Target, ribonuclease K6 from Octodon degus: MSKQFANKHIMTESKSCNTTRVPINQAMRKCKESNTFLHVSLKDVYKVCDSKPISCKNGAQLCHKSENLVGMTACNIKIKDETLEKCTYNEMKVNDYYTVACILPGSSTKLTPSHLD

Starting binder, a nanobody: QVQLQESGGGLVQPGGSLRLSCAASGDISNVKVYGWYRQAPGHQRELVAVKYTNGKIFYTESVKGRFTISRDNARKMVYLQMNSLKPEDTAVYYCNAYKLVTRGGSEPEEPYWGQGTQVTVSS

Residues are numbered sequentially along each chain, without an antibody numbering scheme. The site has two main parts: target residues 50–53 with the nearby 60–62, and a stretch running from Ile103 through a loop to Leu111. The binder's CDR2 reaches both, CDR1 meets the loop backbone, and CDR3 lies against target residues 60–62 and 103–104.

Every structure and change in binding described here is computed, not measured. Mutations are always in the binder, and each mutant is compared with its parent, the best design up to that point.

## Mutant 1: positions 32, 52 and 58

Together, Lys32Met, Tyr52Phe and Phe58Leu probably leave the binder holding the target far less tightly. In the parent, Lys32 hydrogen-bonds to the backbone of target Leu104 and Gly106, Tyr52 rests on target Leu111, and Phe58 covers target residues 51–53. Methionine cannot donate those bonds, and leucine offers less surface than phenylalanine. The mutant has no reliable pose, however, and the blame cannot be divided.

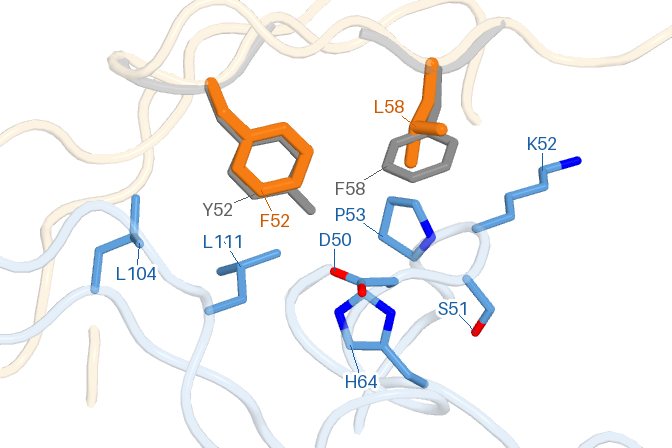
Phe58Leu and Tyr52Phe overlaid on the parent's pose near target Lys52, Pro53 and Leu111, with old side chains gray, new ones orange and target residues blue. Dashes in these pictures mark polar contacts in a single prediction; only those that persist from model to model count as bonds in the text.

## Mutant 2: position 54

As a result of Asn54Val, much predicted affinity is lost. Asn54 lies against target Thr109 and hydrogen-bonds to its backbone. Valine's branched, nonpolar side chain cannot make such a bond, which may be why no convincing complex emerges.

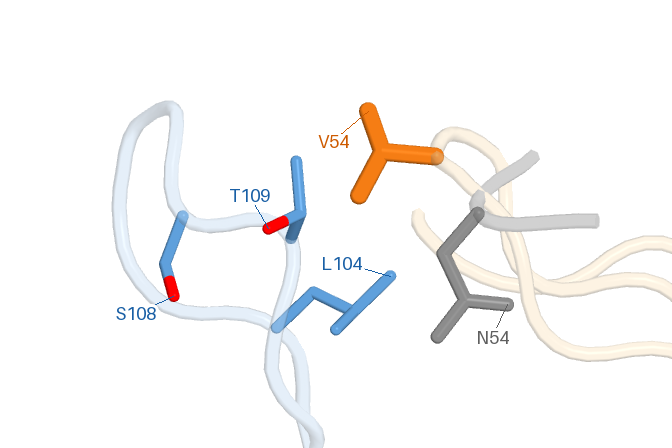
Asn54Val beside target Leu104, Ser108 and Thr109.

## Mutant 3: position 98

For Tyr98Ser, we'd expect weaker binding than the parent's. Tyr98, in CDR3, spreads over target Ala60, Gln61 and Leu62 and hydrogen-bonds to the Gln61 backbone. The mutant's placement is uncertain, but serine presumably keeps a hydroxyl without the ring's reach or surface.

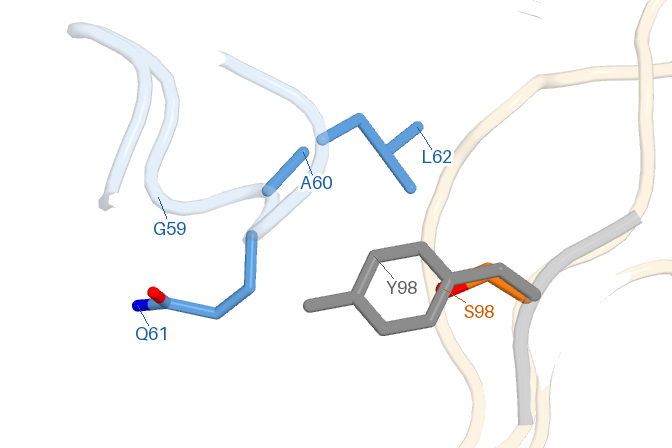
Tyr98Ser overlaid on the parent's pose near target Ala60, Gln61 and Leu62.

## Mutant 4: positions 52, 107 and 110

Built from the parent with Tyr52Gln, Glu107Asp and Glu110Asp, this mutant is predicted to be much the weaker binder, with no dependable pose. Glu107 only grazes target Asn58, and Glu110 has no lasting contact. Losing the ring that sits on target Leu111 is therefore the natural suspect, though it is not tested alone.

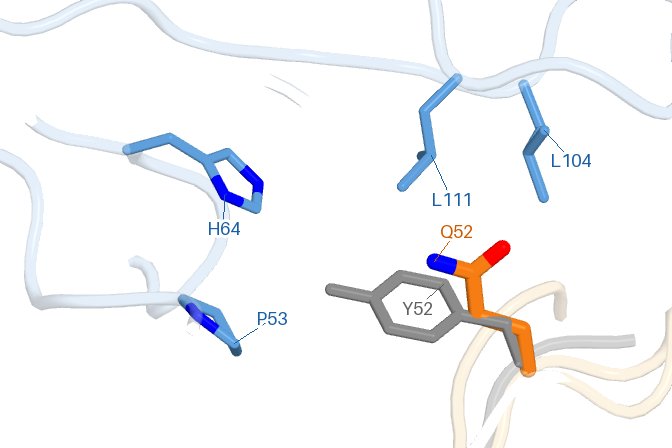
Tyr52Gln overlaid on the parent's pose near target Pro53, Leu104 and Leu111.

## Mutant 5: position 111

Pro111Asp probably leaves the binder gripping far less tightly. The binder's Pro111 merely brushes target Ala60, so contacts do not explain why the pose becomes uncertain. Proline restricts the backbone and may help shape CDR3.

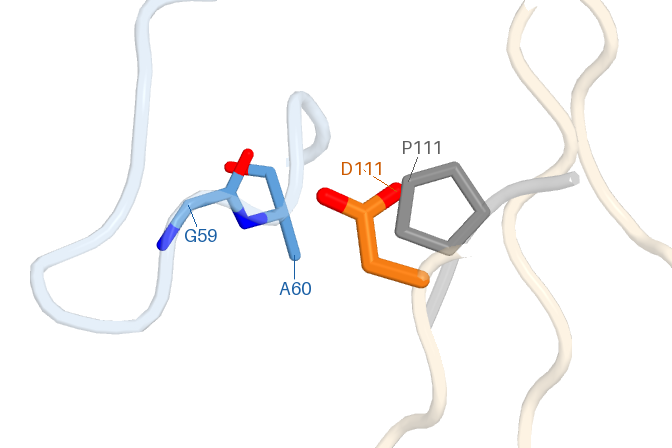
Pro111Asp beside target Gly59 and Ala60.

## Mutant 6: positions 58 and 98

With Phe58Gly and Tyr98Pro, predicted affinity falls sharply and no trustworthy pose remains. Two rings go at once, one from target residues 51–53 and one from 60–62. Glycine offers no side chain in return, and proline may also distort the base of CDR3.

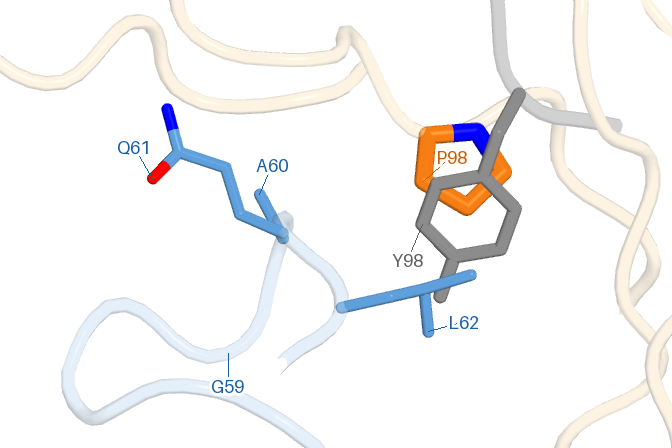
Tyr98Pro beside target Ala60, Gln61 and Leu62.

## Mutant 7: position 107

For Glu107Leu, we'd expect stronger binding than the parent's. Where glutamate scarcely reaches target Asn58, leucine settles against it. The gain may come from that added packing, from removing a negative charge at the interface edge, or both. This mutant becomes the parent.

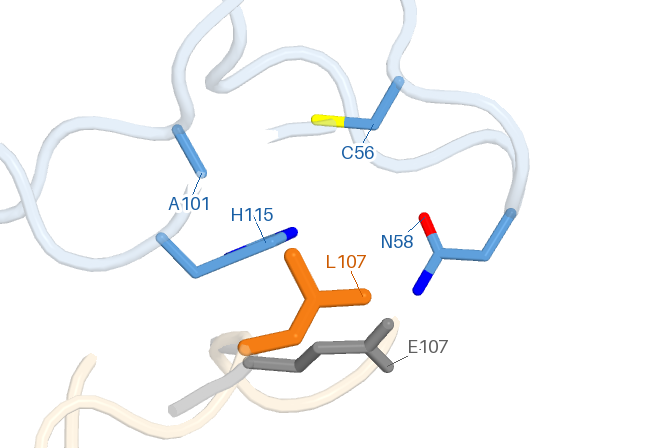
Glu107Leu near target Cys56, Asn58 and His115.

## Mutant 8: positions 56 and 58

Adding Lys56Arg and Phe58Leu to the new parent gives what is predicted to be a far weaker binder, with its placement unresolved. Lys56 forms a salt bridge with target Asp50, while Phe58 covers target residues 50–53. Arginine keeps the charge, so suspicion leans toward the lost ring, although a longer cation could also fit poorly.

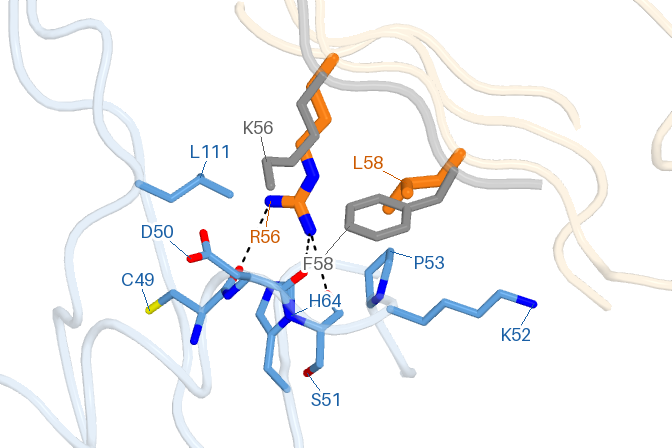
Phe58Leu and Lys56Arg near target Asp50, Lys52 and Pro53.

## Mutant 9: position 32

Lys32Arg probably leaves the binder holding on about as tightly. Lysine hydrogen-bonds to the backbone of target Leu104 and Gly106; arginine keeps only the Leu104 bond but also leans on that residue. The binder's Leu100 gains a backbone hydrogen bond to target Leu104, while its Tyr52 loses contact there. These exchanges seem to cancel, and the parent stays.

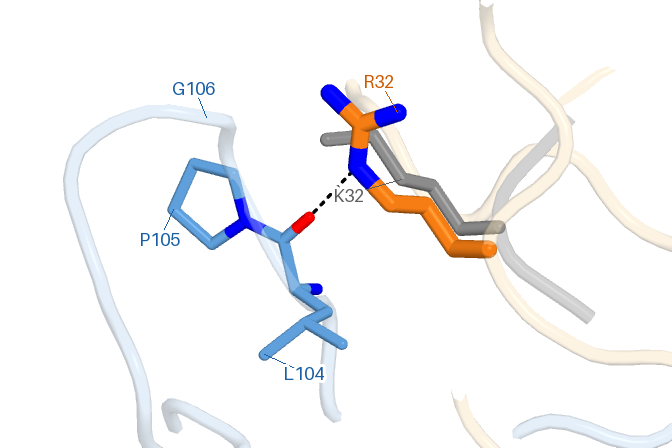
Lys32Arg beside target Leu104, Pro105 and Gly106.

## Mutant 10: positions 58, 107 and 108

As a result of Phe58Trp, Leu107Arg and Pro108Tyr, predicted affinity is gained, and the pose shifts. Trp58 keeps a ring on target Lys52 and Pro53, though it no longer touches residues 50–51. Position 107 moves from target Asn58 to Ile103 and Pro105, and position 108 from target Leu62 to His115.

The binder's Glu109 also meets target Ile103. In exchange, its Lys32 loses the bond to target Leu104, and framework residues Tyr37 and Leu47 leave target Gln61 and Lys52, respectively. Better coverage of the nonpolar Ile103–Pro105 patch may outweigh these losses. No single mutation can claim the credit, and all three carry forward.

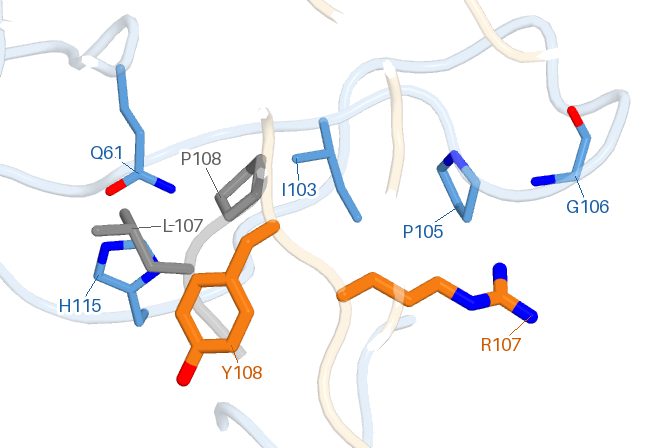
Leu107Arg and Pro108Tyr near target Ile103, Pro105 and His115, with the old binder overlaid on the new pose.

## Mutant 11: positions 107 and 109

For Arg107Val with Glu109Thr, we'd expect far weaker binding than the parent's. Both original residues rest on target Ile103, and Arg107 also on Pro105. Long charged side chains can pack through their hydrocarbon stems, and short, branched replacements may not reach. Without a credible pose, this remains an inference.

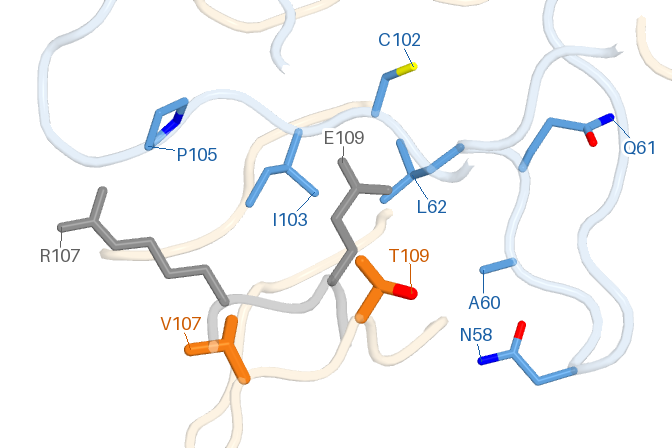
Glu109Thr and Arg107Val near target Leu62, Ile103 and Pro105.

## Mutant 12: positions 105 and 106

Made from the parent with Gly105Tyr and Ser106Glu, this mutant is predicted to be neither stronger nor weaker. Before and after, the two positions only skim target Gln4 and Lys8, and Glu106 adds a faint touch on target His115. This tip of CDR3 appears too peripheral to matter much, and the parent is kept.

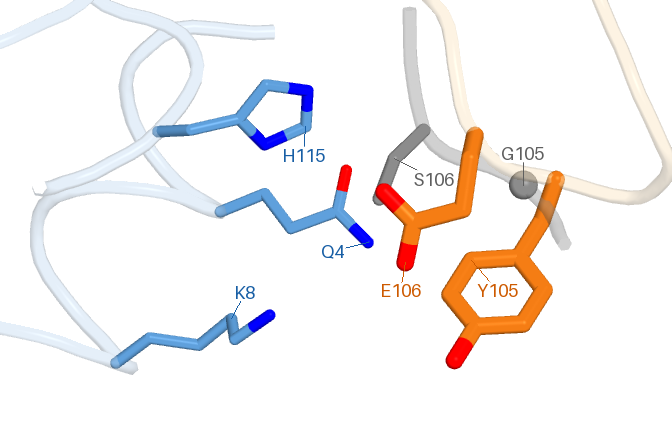
Ser106Glu and Gly105Tyr near target Gln4, Lys8 and His115.

## Mutant 13: positions 56, 98 and 100

Lys56Leu, Tyr98Ser and Leu100Val probably leave the binder attached far less tightly, and no clear pose is found. They remove the charge paired with target Asp50, the ring on target Gln61 and Leu62, and some reach toward target Ile103. Tyr98Ser is unfavorable alone in an earlier parent, so it likely contributes.

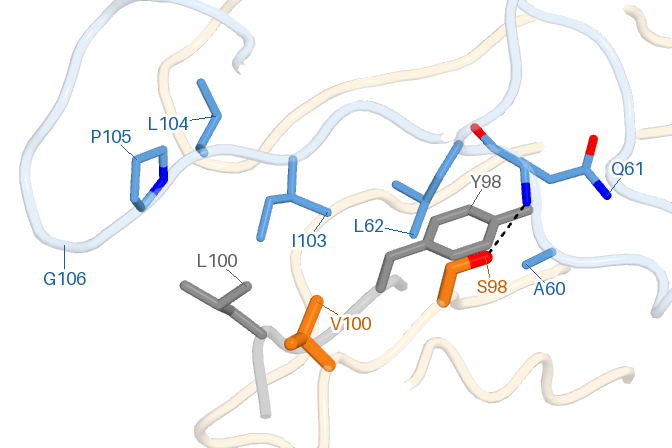
Tyr98Ser and Leu100Val near target Gln61, Leu62 and Ile103.

## Mutant 14: positions 56, 107 and 108

With Lys56Leu, Arg107Tyr and Tyr108Phe, predicted affinity is lost. Leu56 lies on target Leu111 in place of the Asp50 salt bridge. Tyr107 keeps target Ile103 but swaps Pro105 for Met1, and Phe108 loses target His115 without finding a steady partner. The new nonpolar contacts apparently do not repay these losses.

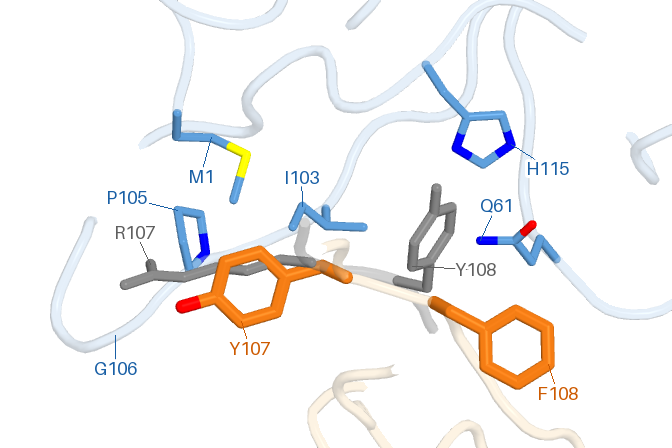
Arg107Tyr and Tyr108Phe near target Met1, Ile103, Pro105 and His115.

## Mutant 15: positions 32 and 108

For Lys32Arg with Tyr108Arg, we'd expect stronger binding than the parent's. Lys32 touches target Leu104 and bonds to the Gly106 backbone. Arg32 instead bonds to the backbone of target Leu104 and Pro105 and lies along Leu104, Gly106 and Ser107. The binder's Thr53 and Asn54 gain hydrogen bonds to the target Ser107 backbone, though Asn54 stops packing on Thr109. Arg108 gives up target His115 and only grazes Gln61.

Arginine's several donors suit a loop with exposed carbonyls. Yet Lys32Arg alone makes no clear difference in an earlier parent, so the gain may depend on the shifted pose or on Arg108. Both mutations carry forward.

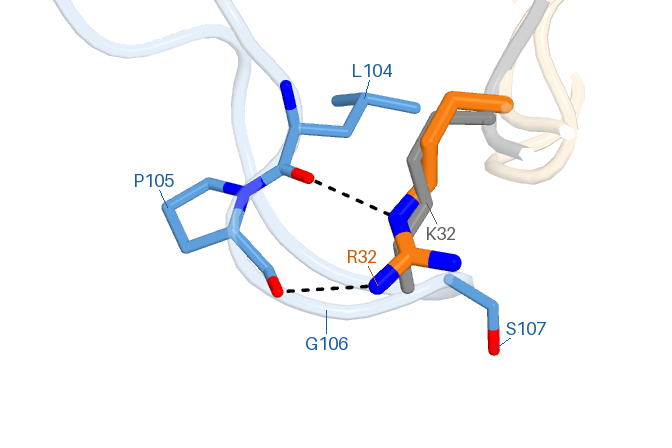
Lys32Arg beside target Leu104, Pro105, Gly106 and Ser107.

## Mutant 16: positions 54, 98 and 107

Built from this parent with Asn54Gln, Tyr98Val and Arg107Ile, the mutant is predicted to be by far the weaker binder and cannot be placed reliably. Asn54 nestles against target Leu104 and Ser108 and bonds to the backbone of Ser107 and Thr109, where glutamine may be too long. The other two mutations shorten side chains resting on target Leu62 and Pro105.

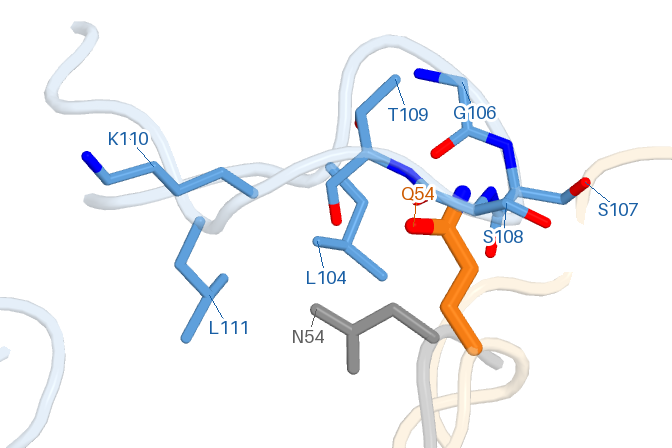
Asn54Gln overlaid on the parent's pose near target Ser107, Ser108 and Thr109.

## Mutant 17: position 32

Arg32Glu probably leaves the binder holding the target much less tightly, with no settled pose. Arg32 donates hydrogen bonds to the backbone of target Leu104 and Pro105. Glutamate cannot, and its negative charge would plausibly be unwelcome beside carbonyl oxygens.

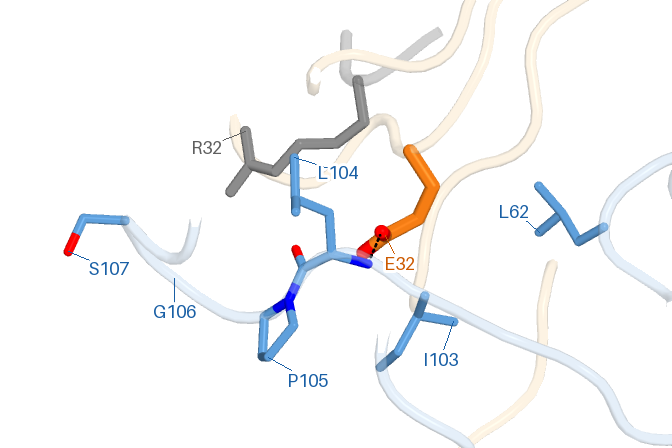
Arg32Glu beside target Leu104, Pro105 and Gly106.

## Mutant 18: positions 32 and 58

As a result of Arg32Leu and Trp58Tyr, much predicted affinity is lost, and the pose is again doubtful. Leucine cannot replace arginine's bonds to the target loop, and tyrosine offers a smaller ring to target Lys52 and Pro53. The lost donors seem the likelier cause, but the two effects are not separated.

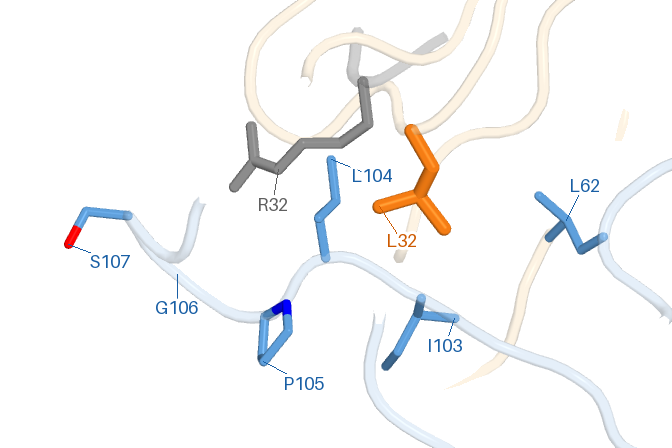
Arg32Leu beside target Leu104, Pro105 and Gly106.

## What this target wants

The best design is mutant 15: QVQLQESGGGLVQPGGSLRLSCAASGDISNVRVYGWYRQAPGHQRELVAVKYTNGKIWYTESVKGRFTISRDNARKMVYLQMNSLKPEDTAVYYCNAYKLVTRGGSRREEPYWGQGTQVTVSS

It differs from the start by Lys32Arg, Phe58Trp, Glu107Arg and Pro108Arg. Its predicted binding is far stronger than the starting binder's, and its modelled interface is moderately confident.

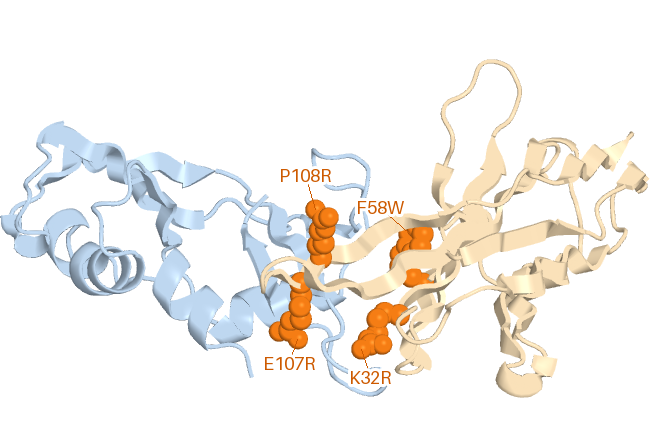
The whole final complex, with the target pale blue, the binder pale orange and side chains that differ from the start as orange spheres.

The predictions favor hydrogen-bond donors facing the backbone of the target's 104–109 loop: a long cation at binder position 32 and asparagine at 54, supported by Thr53. They favor aromatic rings at binder position 58 over target Lys52 and Pro53, at 52 against target Leu104 and Leu111, and at 98 on target Leu62. They also favor keeping the binder's Lys56 opposite target Asp50, and its Leu100, Arg107 and Glu109 over the target's Ile103–Pro105 patch. The evidence for positions 52, 56, 58, 100 and 109 comes only from combined mutations.

The clearest things to avoid in the binder are an acid at 32, valine at 54, serine at 98 and aspartate in place of Pro111. Binder positions 105 and 106 look tolerant, but Pro111 shows that a light contact does not make a residue safe to change.